# A Nanobody against a Glycoside Hydrolase Family 57 Protein

The target was a bacterial glycoside hydrolase family 57 N-terminal domain-containing protein.

Target sequence, possibly a single domain: MSAPLPAKAEEPASARLYGYTFFHLNLCFSSIEEEQRAQVIARCYWPMLALASEHGIPLGIEASGYTLEEIEKRDPAWIAQMRHLIGLGLVEFIGSGYAQLIGPLVPARVTQANLLHGAQVYQRLIGTQPTLALINEQAYSAGLIPLYREAGYRAVLMDWDN

Starting nanobody, numbered sequentially rather than by an antibody scheme: EVKLVESGGGLVQPGGSLRLSCAASGSTYIPYVFGWYRQTPGKQRDLVADINKDGSTLYGDSVKGRFTISRDNTKNTVYLQMNSLKPEDTAVYYCYGAEPGKEAYWGQGTQVTVSS

Backbone model:
Amino acid sequence: MSAPLPAKAEEPASARLYGYTFFHLNLCFSSIEEEQRAQVIARCYWPMLALASEHGIPLGIEASGYTLEEIEKRDPAWIAQMRHLIGLGLVEFIGSGYAQLIGPLVPARVTQANLLHGAQVYQRLIGTQPTLALINEQAYSAGLIPLYREAGYRAVLMDWDN
Amino acid sequence: EVKLVESGGGLVQPGGSLRLSCAASGSTYIPYVFGWYRQTPGKQRDLVADINKDGSTLYGDSVKGRFTISRDNTKNTVYLQMNSLKPEDTAVYYCYGAEPGKEAYWGQGTQVTVSS
């Protein structure tokens, strides 16, 4: 368990500091074999939701649109539970587009289409467009920021040392 | 064997209303997630609405404000109230259910046609 926050989310007495923990979920662009995806959802992803639902530990979840569709196909109850926890304020969803792209290495129109398709999946599966994005596996470029803003994002998380 | 049985489809004029029902027959099983997808010829199935056992709901963008999903766990039934129907709502509506760790299971579908 990697979520060190106390059971009472966002209510530490008189404190103005928050611990923020998020999980990056990746079924497609990882070492997970396709036949193992259902087991990963059952044995890894369900316990992540249980941190929020049973222990009151707030957390972030990041997933590409593709990964969410792969979860939906195999375990749509997980999607519904995550959506419920987002509605309770116990989970914050972090977007990243439909598929992993090396943004600076593709034309801007490909990045734009990827972000828009991801947004359609997020709207369909969790009922909203996330406002926080993770920029995966990429050197950060100022040219990408307008594309994320056009897709509805207001902030990005970036890897410091990739 | 658990079957999902849809009812309530039909022909209606634009601006009209229909109420779809879907019951699990032959079981006391209560789905964790109950819901509706729809499909027009040549297109993928689109989520219309779903509702989990805790009452949390999700609606497709094109139906928000017009459709309302609800469930009655004592009857193992999900309902879709469809108001202000438009021609673009014409589709086959499929009931579905889901449990943790399992793929969705589906009814056979009921036709909704919105036409003057």
């Amino acid at each position: 368990m990697s979520a060190p926050l106390p059971a009472k989310a966002e209510e530490p007495a008189s404190a103005r500091l928050y611990g923020y923990t998020f999980f990056h979920l990746n079924l497609c662009f990882s070492s997970i074999e396709e036949e193992q995806r259902a087991q990963v959802i059952a044995r890894c992803y369900w316990p992540m939701l249980a941190l929020a639902s049973e222990h009151g530990i707030p957390l972030g979840i990041e997933a590409s649109g593709y990964t969410l569709e792969e979860i939906e196909k195999r375990d749509p109850a997980w999607i519904a539970q995550m959506r419920h926890l987002i509605g309770l304020g116990l989970v914050e969803f972090i977007g990243s587009g439909y598929a992993q792209l090396i943004g600076p290495l593709v034309p801007a129109r490909v990045t734009q289409a990827n972000l828009l398709h991801g947004a359609q999946v997020y709207q369909r599966l969790i009922g909203t467009q996330p406002t926080l994005a993770l920029i995966n596996e990429q050197a950060y470029s100022a040219g990408l920021i307008p594309l994320y803003r056009e897709a509805g994002y207001r902030a990005v998380l970036m890897d410091w040392d990739n | 064997e658990v079957k999902l049985v849809e009812s309530g489809g039909g022909l209606v004029q634009p601006g009209g209303s229909l109420r779809l029902s879907c019951a699990a027959s032959g079981s006391t099983y209560i789905p964790y997630v109950f819901g509706w997808y729809r499909q027009t010829p040549g297109k993928q199935r689109d989520l219309v609405a779903d509702i989990n056992k805790d009452g949390s709901t999700l609606y497709g963008d094109s139906v928000k404000g017009r459709f309302t999903i609800s469930r009655d766990n004592t009857k193992n039934t999900v309902y879709l109230q469809m108001n202000s129907l438009k021609p673009e709502d014409t589709a086959v509506y499929y009931c579905y259910g889901a449990e943790p760790g399992k793929e969705a299971y589906w009814g056979q579908g009921t036709q909704v046609t919105v036409s003057s």

Every structure and outcome reported here was computed by modelling the complex, and none was measured.

## Step 1. A104P

The first edit put proline in place of the binder's A104, a CDR3 residue that grazed target P76. It was computed to be unfavorable, and the starting design remained the incumbent. The variant could not be placed confidently on the target, so no contacts explained the loss.

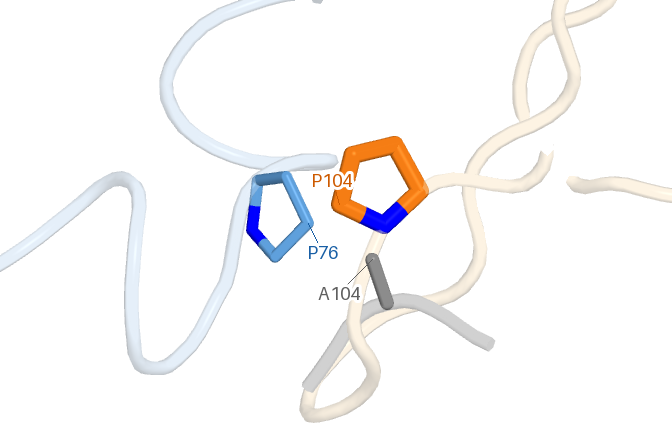
A104P beside target P76, with the old side chain gray, the new one orange and target residues blue, as in all close-ups. The close-ups each come from a single predicted structure, whose polar contacts are dashed; some don't hold up in repeat predictions, and the text doesn't count them.

## Step 2. A104L

Leucine next replaced the same alanine at the edge of target P76. This edit too was computed to be unfavorable and was dropped. Again no reliable binding geometry emerged. Taken with the proline result, this suggested that the loop needed a small, unconstraining residue here.

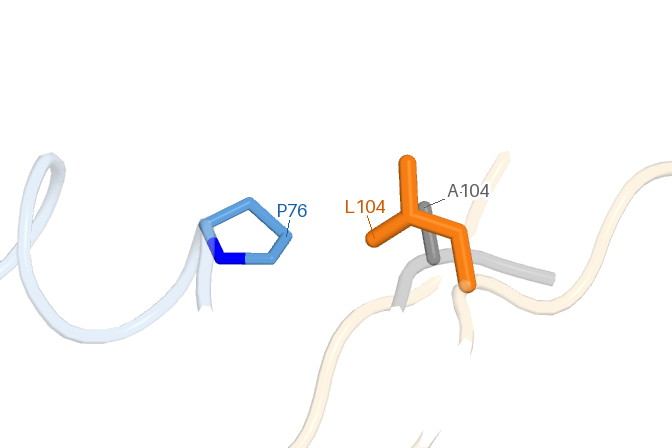
A104L near target P76, with the variant laid onto the earlier design's pose.

## Step 3. P100R

In CDR3, P100 rested against target W46 and was changed to arginine. The computed effect was favorable, and the variant became the incumbent. R100 kept the W46 contact, while hydrogen bonds appeared from binder Y37 and Q44 to the backbones of target R124 and Q120, respectively, and from binder S56 to target H84. Arginine may have suited both the electron-rich tryptophan ring and the nearby acidic target D75.

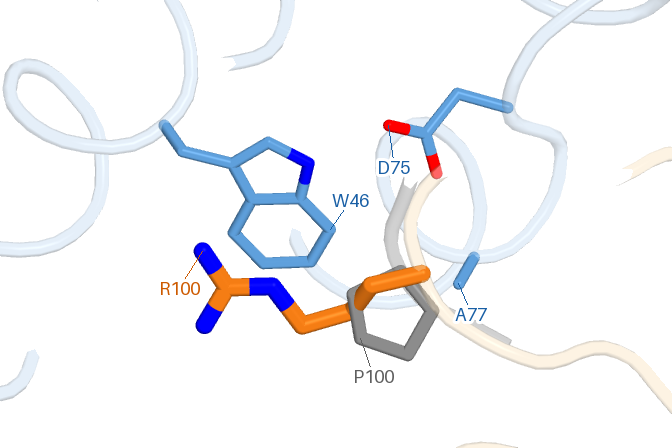
P100R with target W46, D75 and A77.

## Step 4. R100Y

The new arginine, lying on target W46, was exchanged for tyrosine. The exchange was computed to be strongly unfavorable, so R100 stayed. The variant's placement was too uncertain to interpret, although a rigid, neutral ring was plausibly a poor substitute for a flexible cation.

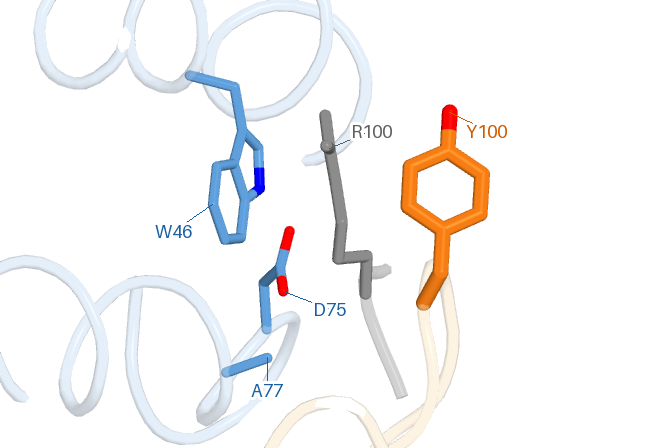
R100Y with target W46, D75 and A77, the variant superposed on the earlier design's pose.

## Step 5. L58A

L58 in CDR2, which leaned on target R83 and H84, was trimmed to alanine. Computed to be favorable, this edit was carried forward. A58 still touched R83, though not H84 in this model, and binder Q44 lost its hydrogen bond to target Q120 and its packing against target R124. Those losses did not explain a gain; perhaps leucine had crowded the target helix.

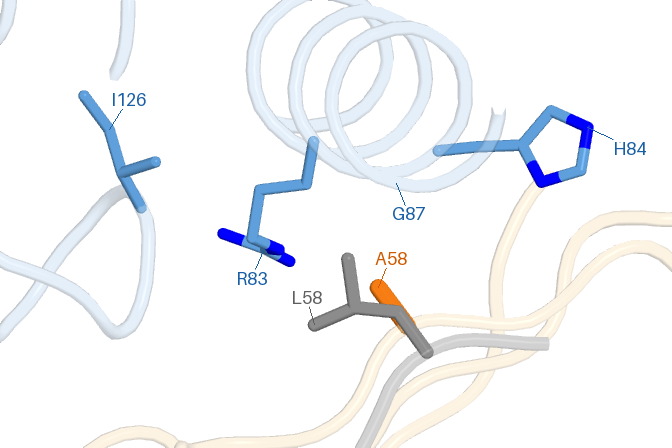
L58A with target R83, H84, G87 and I126.

## Step 6. R100K

Lysine was substituted for the binder's R100, the partner of target W46. The result was computed to be neutral, and the incumbent stood. K100 also lay against W46, suggesting that a long, positive side chain mattered more than arginine's particular head group.

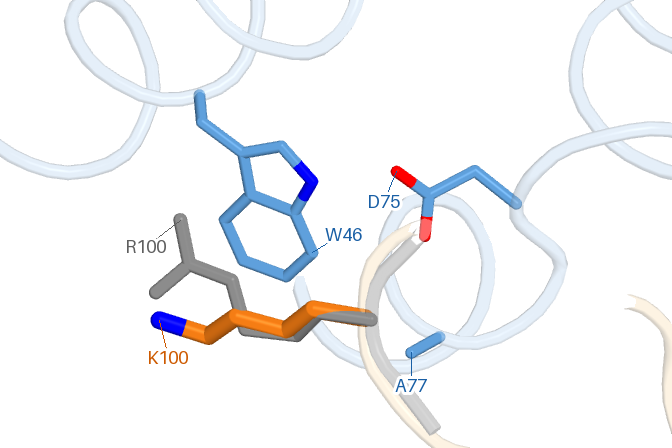
R100K with target W46, D75 and A77.

## Step 7. A58E

The binder's A58, in contact with target R83, became glutamate. This was computed to be unfavorable, and alanine was retained. E58 reached both R83 and target H84 but formed no salt bridge. A longer side chain may have restored the crowding, while partly burying an uncompensated charge.

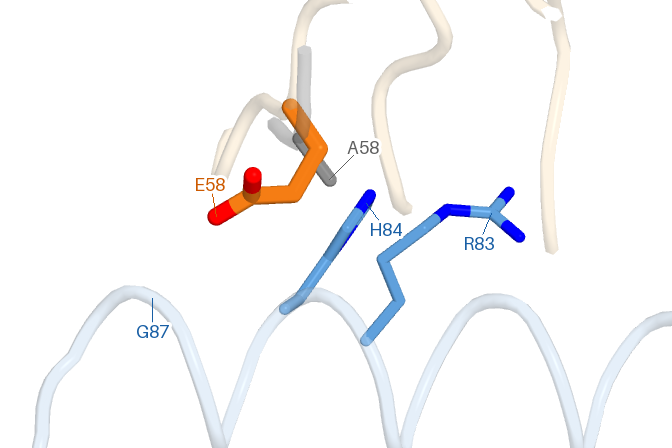
A58E with target R83, H84 and G87.

## Step 8. R100E

Glutamate reversed the charge of binder R100, which sat against target W46. The reversal was computed to be unfavorable and was not kept. E100 still met the tryptophan, so contact alone was not enough. A carboxylate was probably ill suited to an aromatic face with target D75 nearby.

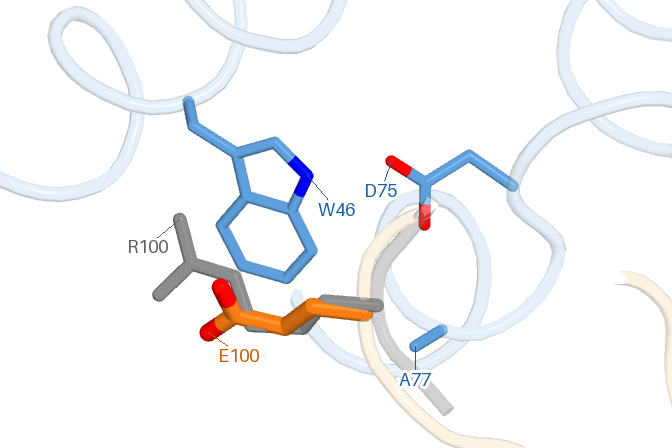
R100E with target W46, D75 and A77.

## Step 9. N52L

N52 in CDR2 formed a hydrogen bond with target Q81 and was replaced by leucine. The edit was computed to be favorable and joined P100R/L58A in the incumbent. L52 gave up that bond but nestled against target A80, Q81 and H84. Covering this helical face with a nonpolar group was probably worth more than a hydrogen bond for which water could compete.

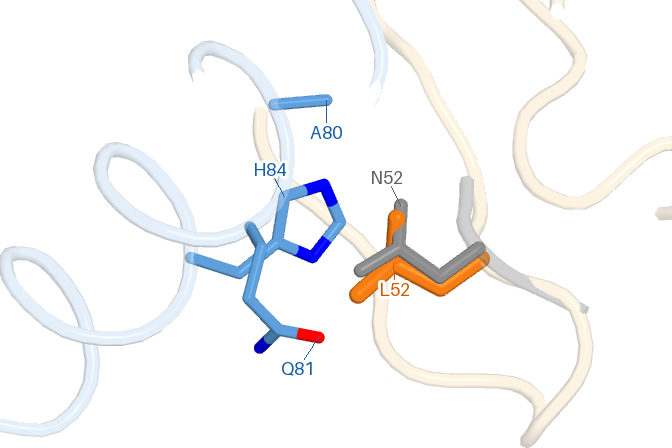
N52L with target A80, Q81 and H84.

## Step 10. Y29R

Arginine replaced Y29, a CDR1 residue with no consistent contact to the target. The computed effect was negligible, and tyrosine stayed. R29 likewise found no lasting partner, presumably because the position lay outside the interface.

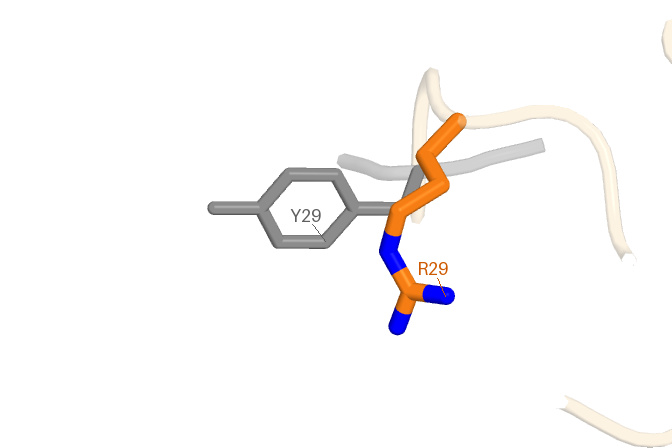
Y29R, with no target residue close enough to be drawn.

## Step 11. R100Y

With N52L/L58A now in place, binder R100 on target W46 was again changed to tyrosine. Once more the edit was computed to be strongly unfavorable and was discarded. Y100 did contact W46, but binder Y32 lost that residue and binder L52 lost target Q81, while binder S56 gained packing on target H84. Besides removing the charge, the new ring may have displaced Y32 from the tryptophan.

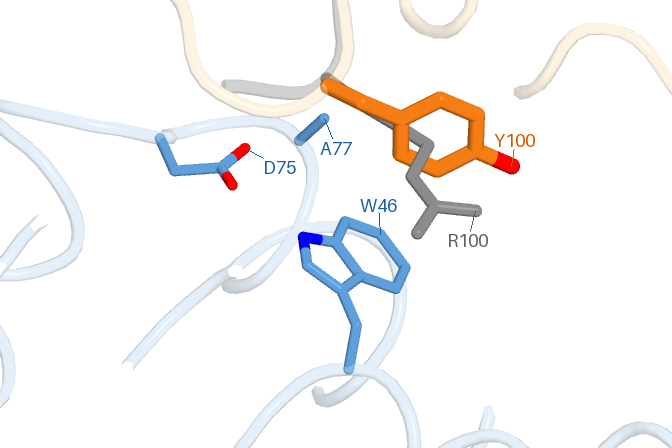
R100Y with target W46, D75 and A77.

## Step 12. D50Q

D50 in CDR2, which made a salt bridge to target R83 and a hydrogen bond to target H84, became glutamine. This was computed to make little difference, leaving the incumbent unchanged. Q50 instead touched target A80 and hydrogen-bonded to its backbone. At H84, binder S56 traded a backbone hydrogen bond for packing, and binder A58 lost contact. The new interactions apparently offset the lost ones, salt bridge included.

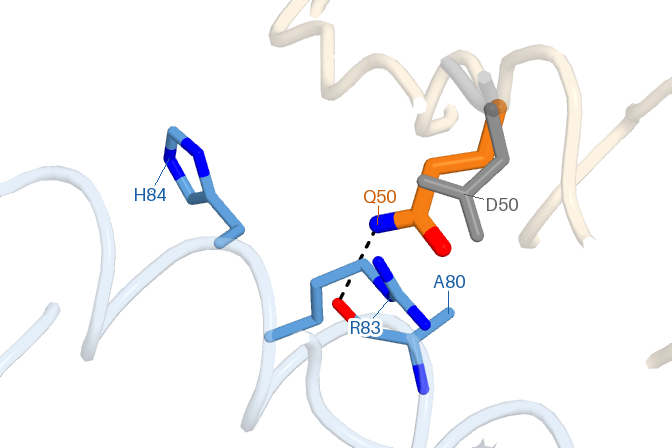
D50Q with target A80, R83 and H84.

## Step 13. V33P

Proline was introduced at V33, a CDR1 residue seated on target A77 and A80. The outcome was computed to be unfavorable, and valine was kept. P33 retained both alanines, but neighboring binder Y32 lost its packing on target W46 and A77 and its hydrogen bond to target Q81. Proline's restricted backbone probably pulled the tyrosine out of position.

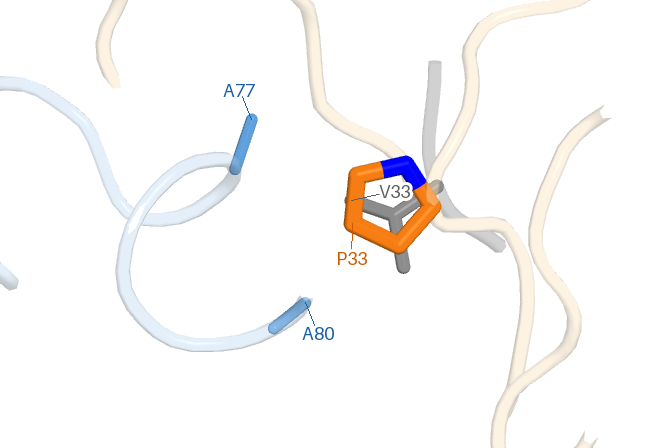
V33P with target A77 and A80.

## Step 14. R100K

Binder R100, still against target W46, was changed to lysine in the incumbent carrying L52. As before, the edit was computed to be neutral, and arginine remained. K100 preserved the contact, supporting the inference that either flexible cation could serve.

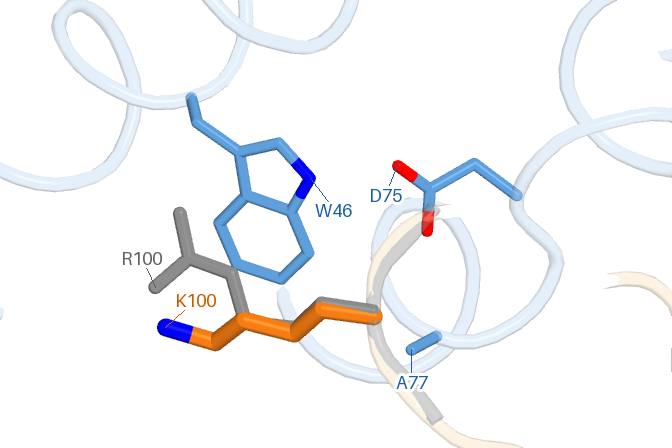
R100K with target W46, D75 and A77.

## Step 15. E103P

E103 in CDR3 only brushed target K73, R74 and P76, and was replaced by proline. No appreciable change was computed, so the edit was not adopted. P103 made the same glancing contacts. Glutamate's charge seemed to contribute little despite the basic residues nearby, and the backbone here appeared to accommodate proline.

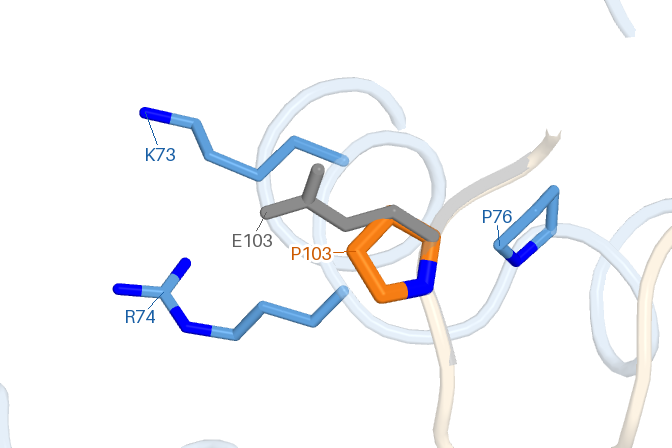
E103P with target K73, R74 and P76.

## Step 16. A58N

Asparagine replaced binder A58, which in this incumbent touched both target R83 and H84. The variant was computed to be about equal, and alanine stayed. N58 kept that packing and hydrogen-bonded to the backbones of target A80 and H84. Other binder contacts with H84 shifted: S56 gained packing and T57 a backbone hydrogen bond, whereas D50 and the S56 backbone lost hydrogen bonds and L52 lost packing. Gains and losses probably cancelled.

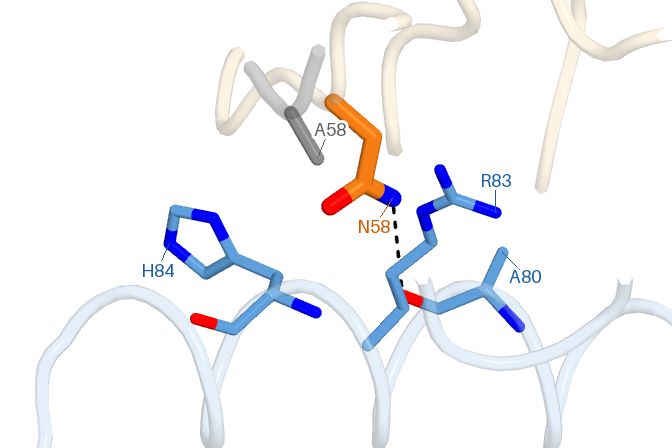
A58N with target A80, R83 and H84.

## Step 17. Y32H

Y32 in CDR1 lay against target W46 and A77 and hydrogen-bonded to target Q81. Its replacement by histidine was computed to be neutral, and the incumbent held. H32 reproduced those interactions, and binder A98 gained contact with A77. A smaller aromatic ring with a polar group appeared sufficient.

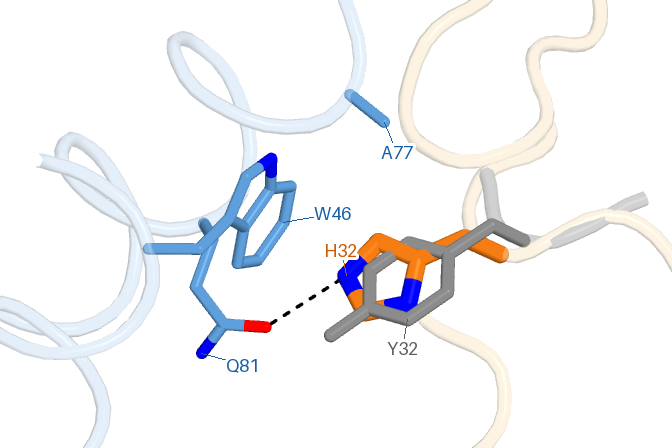
Y32H with target W46, A77 and Q81.

## Step 18. R100H

Histidine took the place of binder R100 beside target W46. The edit was computed to be unfavorable and was set aside. H100 maintained the contact, but being short and mostly uncharged near neutral pH, it probably lacked the reach and charge of arginine or lysine.

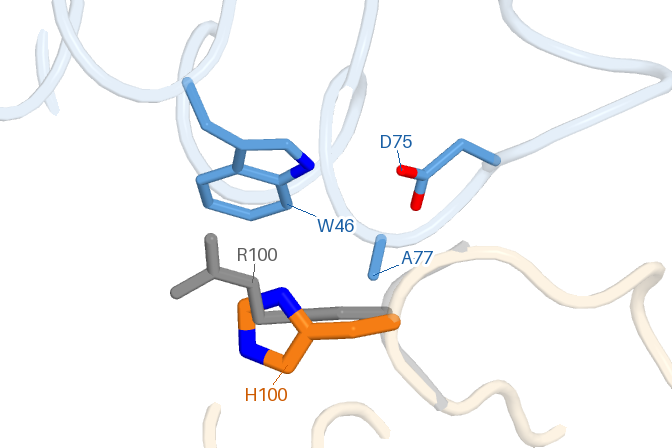
R100H with target W46, D75 and A77.

## The resulting design

The best design carried N52L/L58A/P100R. It was computed to be far more favorable than the start, and its interface was predicted with confidence.

Final sequence: EVKLVESGGGLVQPGGSLRLSCAASGSTYIPYVFGWYRQTPGKQRDLVADILKDGSTAYGDSVKGRFTISRDNTKNTVYLQMNSLKPEDTAVYYCYGAERGKEAYWGQGTQVTVSS

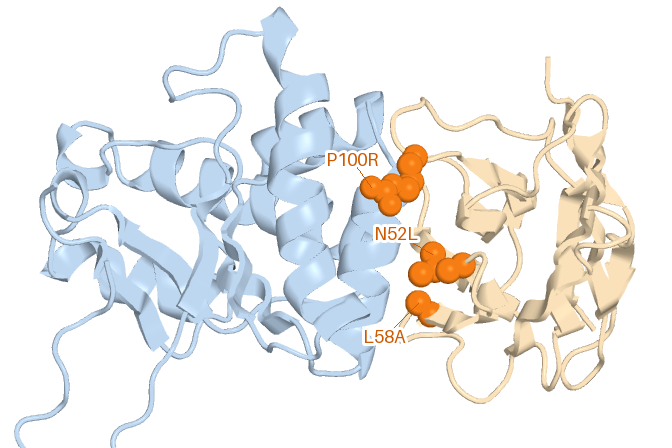
The final complex, with the target pale blue, the binder pale orange and side chains that differ from the start as orange spheres.

## What the target wanted from a binder

The predictions favored a binder that covered target W46 and the stretch from R74 to H84. Against W46, binder position 100 did best with a long, flexible cation, arginine or lysine, accompanied by tyrosine or histidine at 32, which also hydrogen-bonded to target Q81. Along the target helix bearing A77, A80 and H84, the preferred binder residues were valine at 33, nonpolar leucine at 52, and a compact alanine or asparagine at 58. Binder D50 paired with target R83, although glutamine served about as well through other contacts. Binder positions 29 and 103 were indifferent to the edits tried.

The predictions argued against glutamate, histidine and especially tyrosine at binder position 100, leucine or glutamate at 58, and proline at 33. At 104, beside target P76, they favored keeping alanine and avoiding proline or leucine.